Side-chain preferences of a minibinder against a bacterial EIIA component

The target is the PTS system oligo-beta-mannoside-specific EIIA component from the Terrabacteria group: MDNLETVAFQIISSVGSARSCYIGAIQAAREGRREESMELIREGKEQFVEGHHIHMDLLAKAAEGELDMGECGLLLMHAEDQLMSAEAFGILAEEFTELYALVHK

The starting design is a minibinder of 76 residues: SLTPEEKERKRQVLKAMERIAKIAIKDAEKFLDKAEEHAKEGGVAGAASAIEDPSNATTVLTVTGTRLSGVLPQLN

The two are predicted to dock like this:
Amino acid sequence: MDNLETVAFQIISSVGSARSCYIGAIQAAREGRREESMELIREGKEQFVEGHHIHMDLLAKAAEGELDMGECGLLLMHAEDQLMSAEAFGILAEEFTELYALVHK
Amino acid sequence: SLTPEEKERKRQVLKAMERIAKIAIKDAEKFLDKAEEHAKEGGVAGAASAIEDPSNATTVLTVTGTRLSGVLPQLN
């Protein structure tokens, strides 16, 4: 039996891992470790895609009227907020990596 | 005195900083727009999100500002 609580935590865990990778990438780039930064961004994107895919499946079920949120509304809202935060840091990590490459040149 | 190459590098750094600042502001605005939508949910969920979304906006702006601030001395 599907458990929306478990699915929500899977999203949160996956995008949380992505966000952690992105923040680490910014730090690595700041310290002149461009290749490590690019690898962390790649790892972060893999984790983000995983959580994003799960979230997209939930949205598809909701659009078809087949999603019963039950008591998970707050948790699912939190998962969406964490997804948005991870996405923002992913974009910033790429831009900071480019910035720091220029700074260290 | 700065060489033409050094002037161009500084121009590129400033351009990248401007781009980053614009991205951070746009992301913060998205969080604040979301806060407005979540506040309409009401109840505990709406109240919790009305606090969390502005906090995310503040976090993005603070992290970005701190990192950009650290670059400014390196432009001298």

The site is largely helical. At one end, target M77 lies beside H78 and the acidic E80 and D81. A mostly hydrophobic strip then runs through target M84, A88, F89, L92, F96 and L99 to L102 and V103, bordered by E95. Two binder helices cover this surface.

All structures and binding changes described here are computed predictions, not experimental observations. Each variant is compared with the parent sequence, the best design up to that point.

The first variant is R19H+N56D. On the binder's first helix, R19 forms a salt bridge with target E95, while N56, on the second, grazes target D81. The predicted loss is large, and no reliable complex emerges. Plausibly, histidine gives up a charge pair while aspartate brings a repelling charge toward D81.

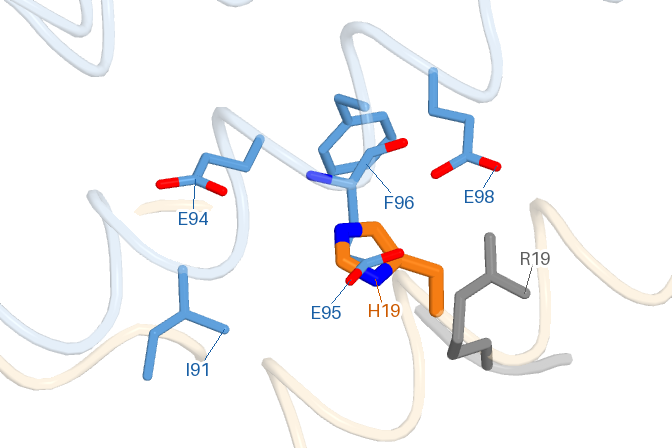
R19H overlaid on the parent pose near target E95 and E98, with the old side chain gray, the new one orange and target residues blue. These views use one predicted model apiece and draw its polar contacts as dashes; only those that persist from model to model count as bonds in the text.

In I23Y+E41F, both swaps fall on the first helix, where I23 rests against target I91, L92 and E95, and E41 just reaches target M77. Predicted binding is reduced. F41 settles against M77, but Y23 exchanges E95 for target A88, which binder D27 no longer touches. The larger ring may crowd its neighbours.

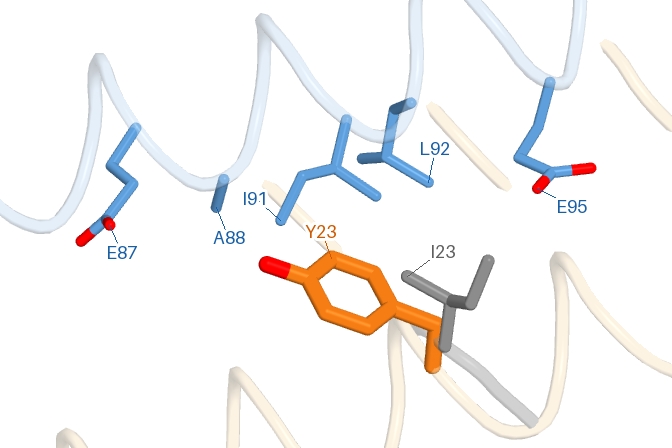
I23Y beside target A88, I91, L92 and E95.

M17A+A45D changes a first-helix methionine lying on target L99 and a second-helix alanine lying on target M77. This variant is predicted to bind far more weakly and cannot be placed with confidence. Shortening one nonpolar side chain and charging another probably weakens both ends of the interface.

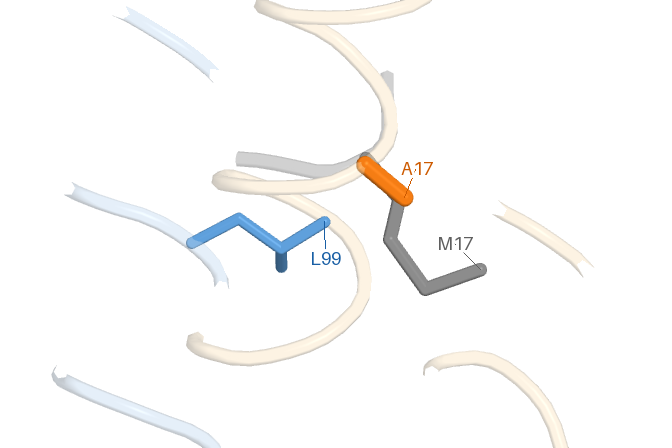
M17A superimposed on the parent pose beside target L99.

I20N+T59W alters binder I20, seated among target E95, F96 and L99, and T59, which meets target F89 from the second helix. A large predicted loss follows, without a dependable structure. Asparagine may be too polar for its surroundings, or tryptophan too bulky.

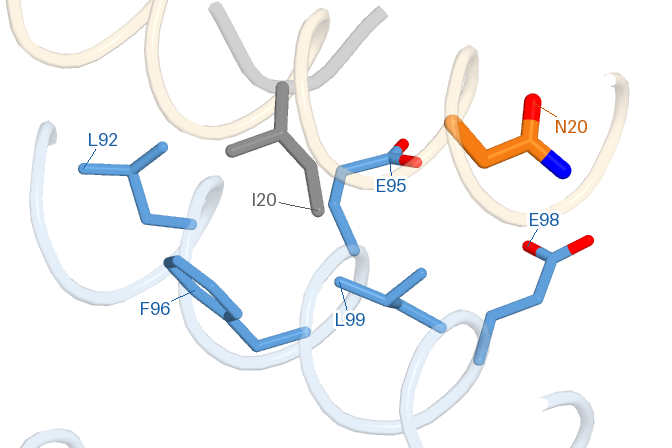
I20N placed on the parent pose among target E95, F96 and L99.

Early in the first helix, Q12I+M17W replaces residues touching target L102 and L99, respectively. Predicted binding is greatly reduced, and the binder's placement is uncertain. Together with the alanine variant, this could mean that position 17 needs methionine's size and flexibility, although neither swap is tested alone.

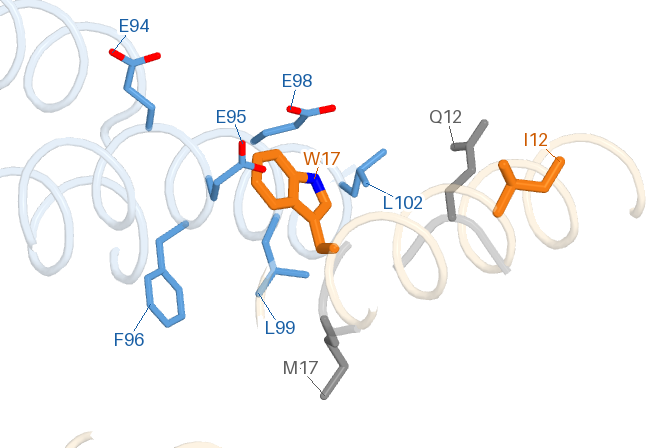
M17W and Q12I overlaid on the parent pose near target L99 and L102.

D27L+T64V involves both helices: D27 sits against target A88, and T64 against target F96. The result is a large predicted gain, and both swaps enter the parent sequence. L27 and V64 keep those contacts and each reaches target L92, which binder I23 releases, while binder F31 adds A88. Nonpolar side chains probably suit this strip because burying a carboxylate or hydroxyl strips away its water without supplying a new partner. Either swap, or both, could be responsible.

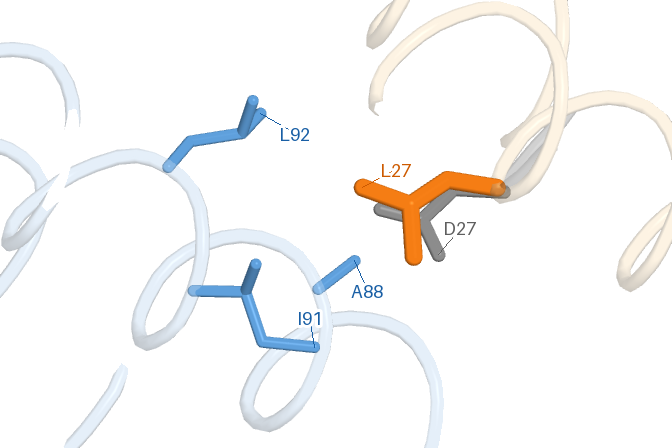
D27L with target A88, I91 and L92.

R9W+E52Y acts at opposite ends of the site. Binder R9 hydrogen-bonds to the backbone of target V103, and E52 to target H78 and Q82, close to the like-charged D81. Predicted binding is essentially unchanged, so the parent sequence stays. W9 lies on V103 and bonds to the backbone of target L102, while Y52 rests on H78 and D81. Relief of repulsion may offset the lost hydrogen bonds.

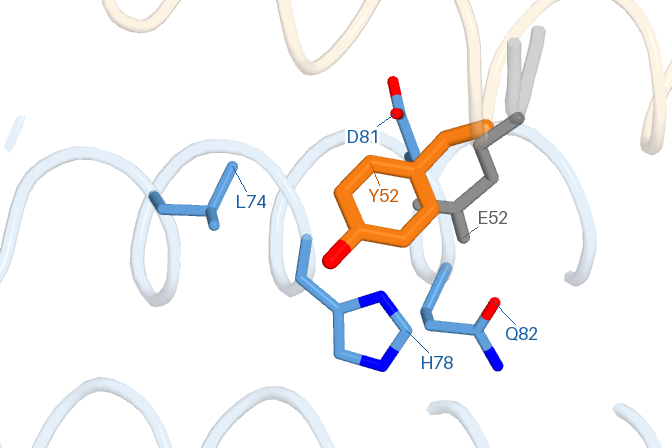
E52Y near target H78, D81 and Q82.

R9L+V63L replaces the same arginine along with V63, a second-helix contact of target F89. There is no appreciable predicted gain or loss, and neither swap is kept. L9 trades the backbone hydrogen bond for contact with target L102 and K105, and L63 stays on F89. Both positions appear tolerant.

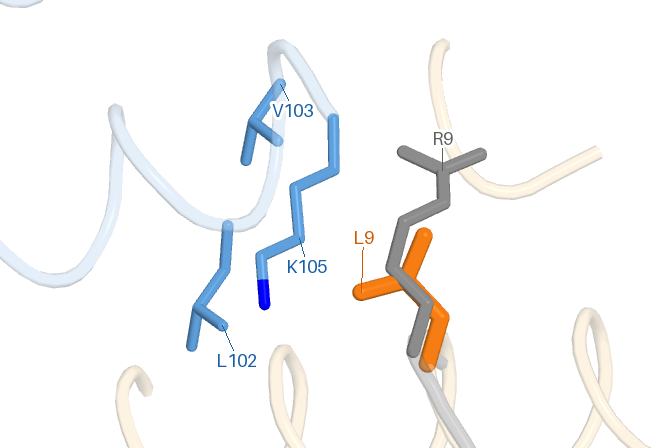
R9L beside target L102, V103 and K105.

In V13I+H38K, both on the first helix, the original valine touches target L102 and V103, and the histidine lies on target M77 and hydrogen-bonds to E80. Predicted binding is improved, and the pair is carried forward. I13 keeps the valine's partners, K38 forms a salt bridge with target D81, and binder V71 gains contact with V103. A positive charge beside the acidic patch and fuller hydrophobic packing are both reasonable explanations.

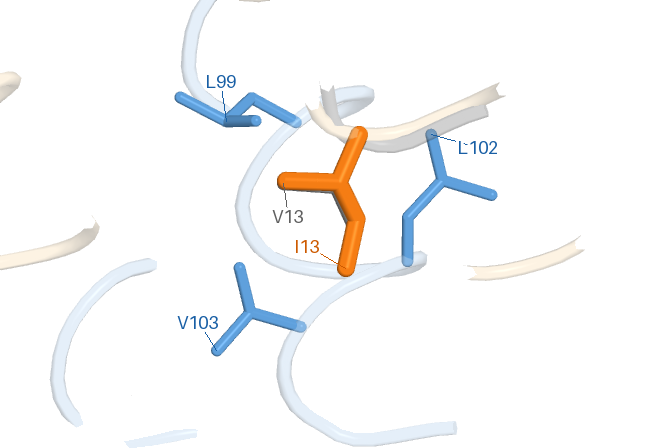
V13I with target L99, L102 and V103.

F31N+V64A changes the middle of the interface, where F31 spans target M84, S85 and A88, and V64 meets target L92 and F96. The variant is predicted to bind much more weakly. N31 only brushes M84, and A64 retains F96 but loses L92. The smaller side chains probably leave the hydrophobic strip poorly covered.

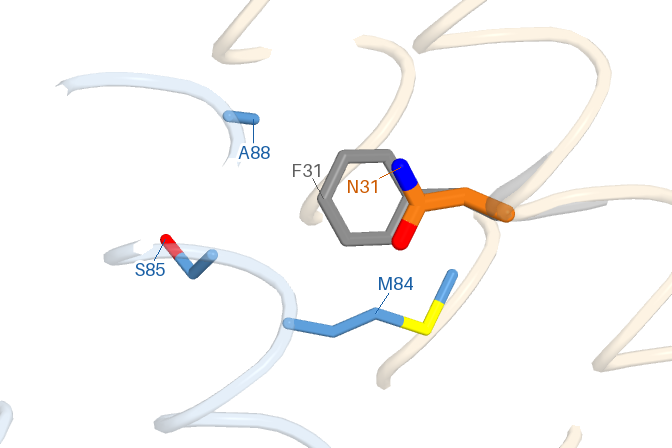
F31N facing target M84, S85 and A88.

S49Y+V64W changes that valine again, together with second-helix S49, which touches target M77 and hydrogen-bonds to D81. The predicted loss is large. Y49 lies instead on target L74 and H78, W64 makes only marginal contact with target F96, and salt bridges from binder K30 and K34 to target E87 and E80 disappear. The rings may be too large to let the helices seat closely.

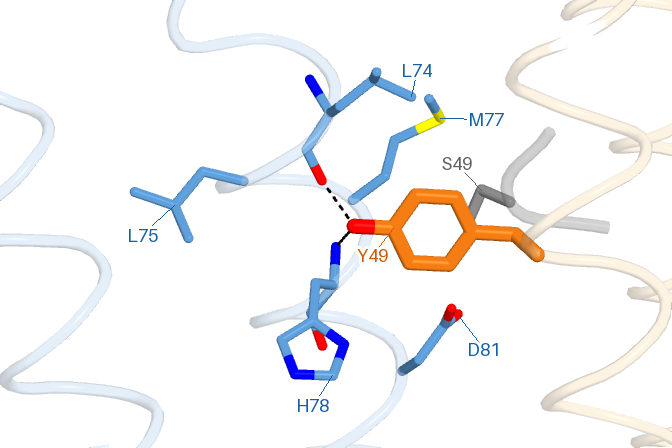
S49Y among target L74, M77, H78 and D81.

In R9K+I20Y, the outgoing arginine bonds to the backbone of target L102 and V103, and the isoleucine contacts target E95, F96 and L99. Predicted binding is sharply reduced, leaving no trustworthy arrangement to inspect. Since position 9 accepts less conservative swaps, a poor fit of tyrosine at position 20 is the likelier cause.

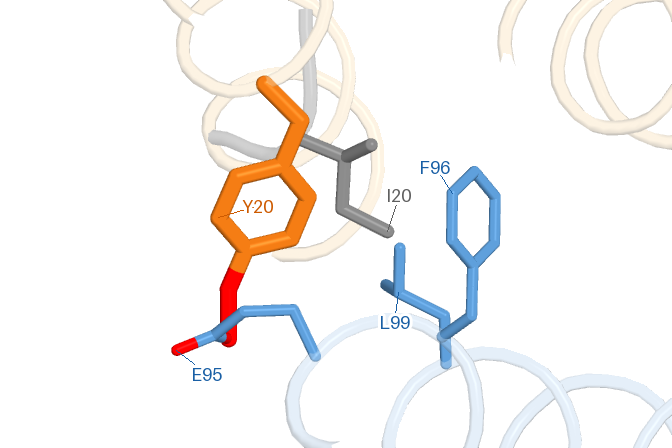
I20Y with target E95, F96 and L99.

R9Q+V63L revisits the arginine on the target backbone and the valine on target F89. Predicted binding remains about the same, and the parent sequence is retained. Q9 keeps the bond to target L102, L63 still meets F89, and binder V60 picks up target L92. A positive charge at position 9 seems dispensable.

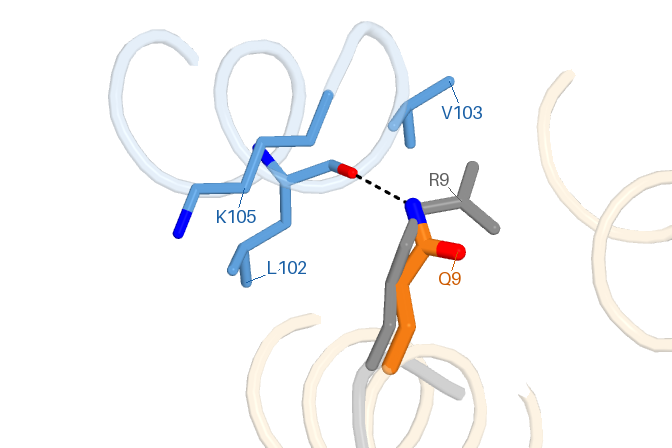
R9Q near target L102, V103 and K105.

F31Y+V71L adds a hydroxyl to the ring covering target M84, S85 and A88, and enlarges a second-helix valine touching target L99 and V103. The outcome is a predicted loss. Y31 touches M84 and hydrogen-bonds to its backbone but leaves S85 and A88, while L71 adds target Y100. The new bond may not repay the lost packing, though the leucine could also contribute.

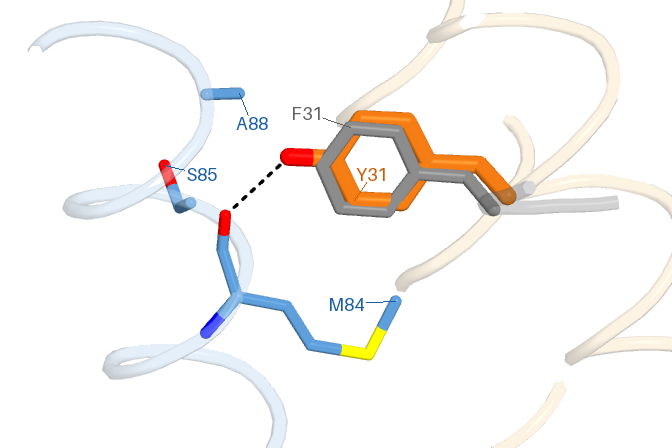
F31Y beside target M84, S85 and A88.

A16Q+D53N replaces a first-helix alanine on target L99 and a second-helix aspartate close to the like charge of target D81. This variant is predicted to bind more tightly and becomes the parent sequence. Q16 hydrogen-bonds to the side chain and backbone of target E95 and lies along E98 and L99. N53 hydrogen-bonds to D81, whose salt bridge passes from binder K38 to K34. Turning a repulsion into a hydrogen bond probably helps, and the glutamine may too.

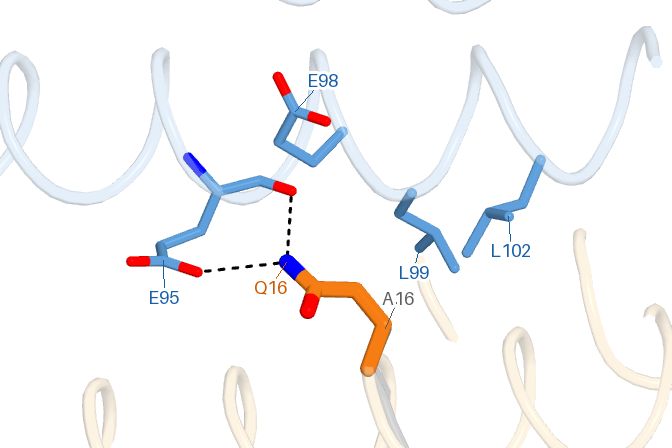
A16Q among target E95, E98, L99 and L102.

T59I+R67L lies on the second helix. T59 touches target F89, while R67 contacts target I26, F96 and the similarly charged R30. Predicted binding is effectively unchanged, and neither swap is adopted. I59 stays on F89, which binder V63 leaves, and L67 keeps only F96. Reduced repulsion may balance reduced packing.

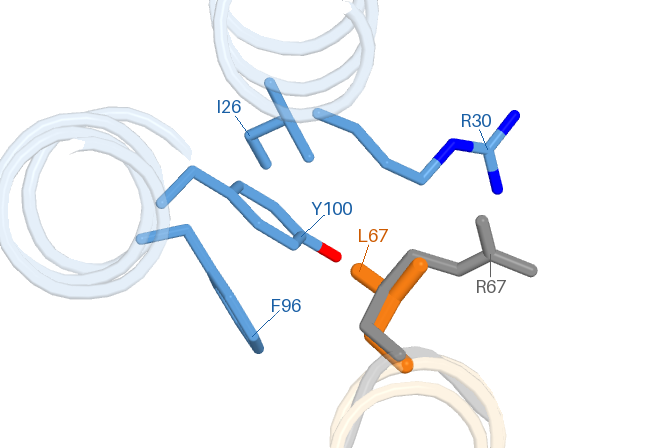
R67L with target I26, R30, F96 and Y100.

R9V+I20K replaces the arginine, now touching target K105 as well as the neighbouring backbone, and the isoleucine set among target E95, F96 and L99. A large predicted loss results, with no well-defined complex. Although lysine might in principle pair with E95, burying its charge beside F96 and L99 probably costs more.

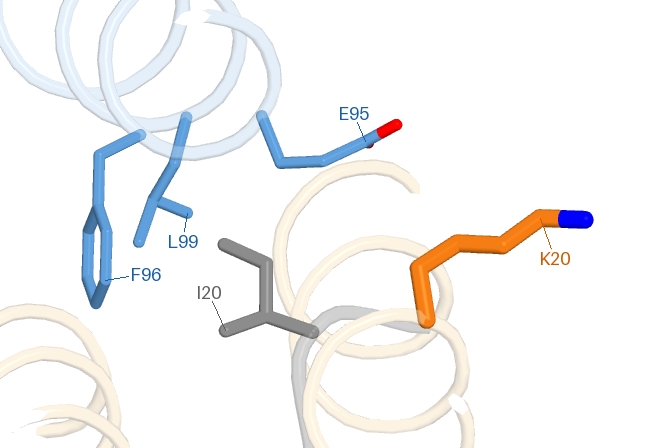
I20K superimposed on the parent pose near target E95, F96 and L99.

Q16A+R67L removes the glutamine spanning target E95, E98 and L99 and the arginine against target I26, R30 and F96. Predicted binding holds roughly level, and the parent sequence stands. A16 touches only L99, L67 meets R30 and F96, and binder T59 and V63 lose target F89. The glutamine's hydrogen bonds thus seem expendable, which hints that D53N mattered more in the earlier pair, although no variant isolates it.

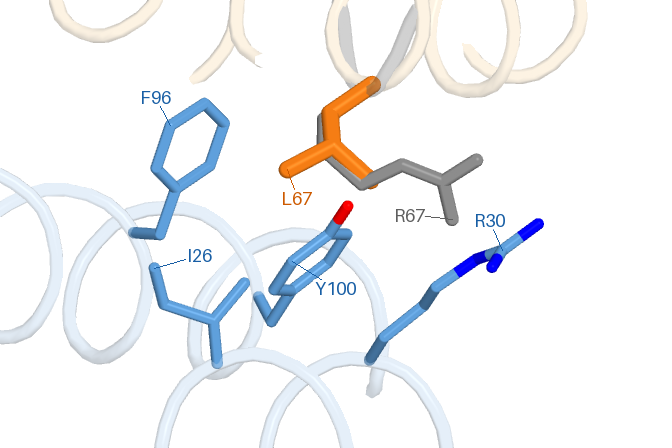
R67L alongside target I26, R30 and F96.

The best design overall carries V13I+A16Q+D27L+H38K+D53N+T64V, with a confidently modelled interface and a large predicted gain over the start: SLTPEEKERKRQILKQMERIAKIAIKLAEKFLDKAEEKAKEGGVAGAASAIENPSNATTVLTVVGTRLSGVLPQLN

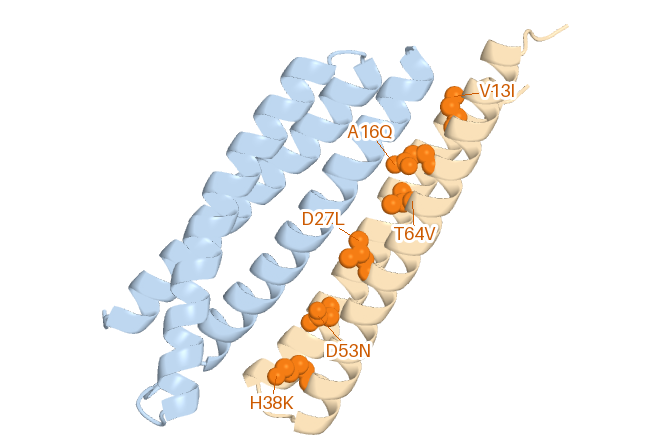
The final complex, with the target pale blue, the binder pale orange and side chains that differ from the start as orange spheres.

The predictions favor a binder that covers the target strip from M84 to L99 with closely fitting nonpolar side chains: isoleucine at binder position 20, leucine at 27, phenylalanine at 31, valine at 64 and probably methionine at 17. Around target E80 and D81, they favor lysines at binder positions 34 and 38 and compact, neutral hydrogen-bond donors at 49 and 53. Toward the other end, the favored design pairs binder R19 with target E95 and sets I13 against target L102 and V103. Binder positions 9, 16, 52, 63 and 67 appear more permissive.

Because the swaps come in pairs, individual preferences remain inferences. With that caution, the predictions argue against polar, charged or aromatic replacements at binder position 20, polar groups at 31, much smaller or larger residues at 17 and 64, bulky rings at 23 and 49, and added negative charge near the target's acidic patch.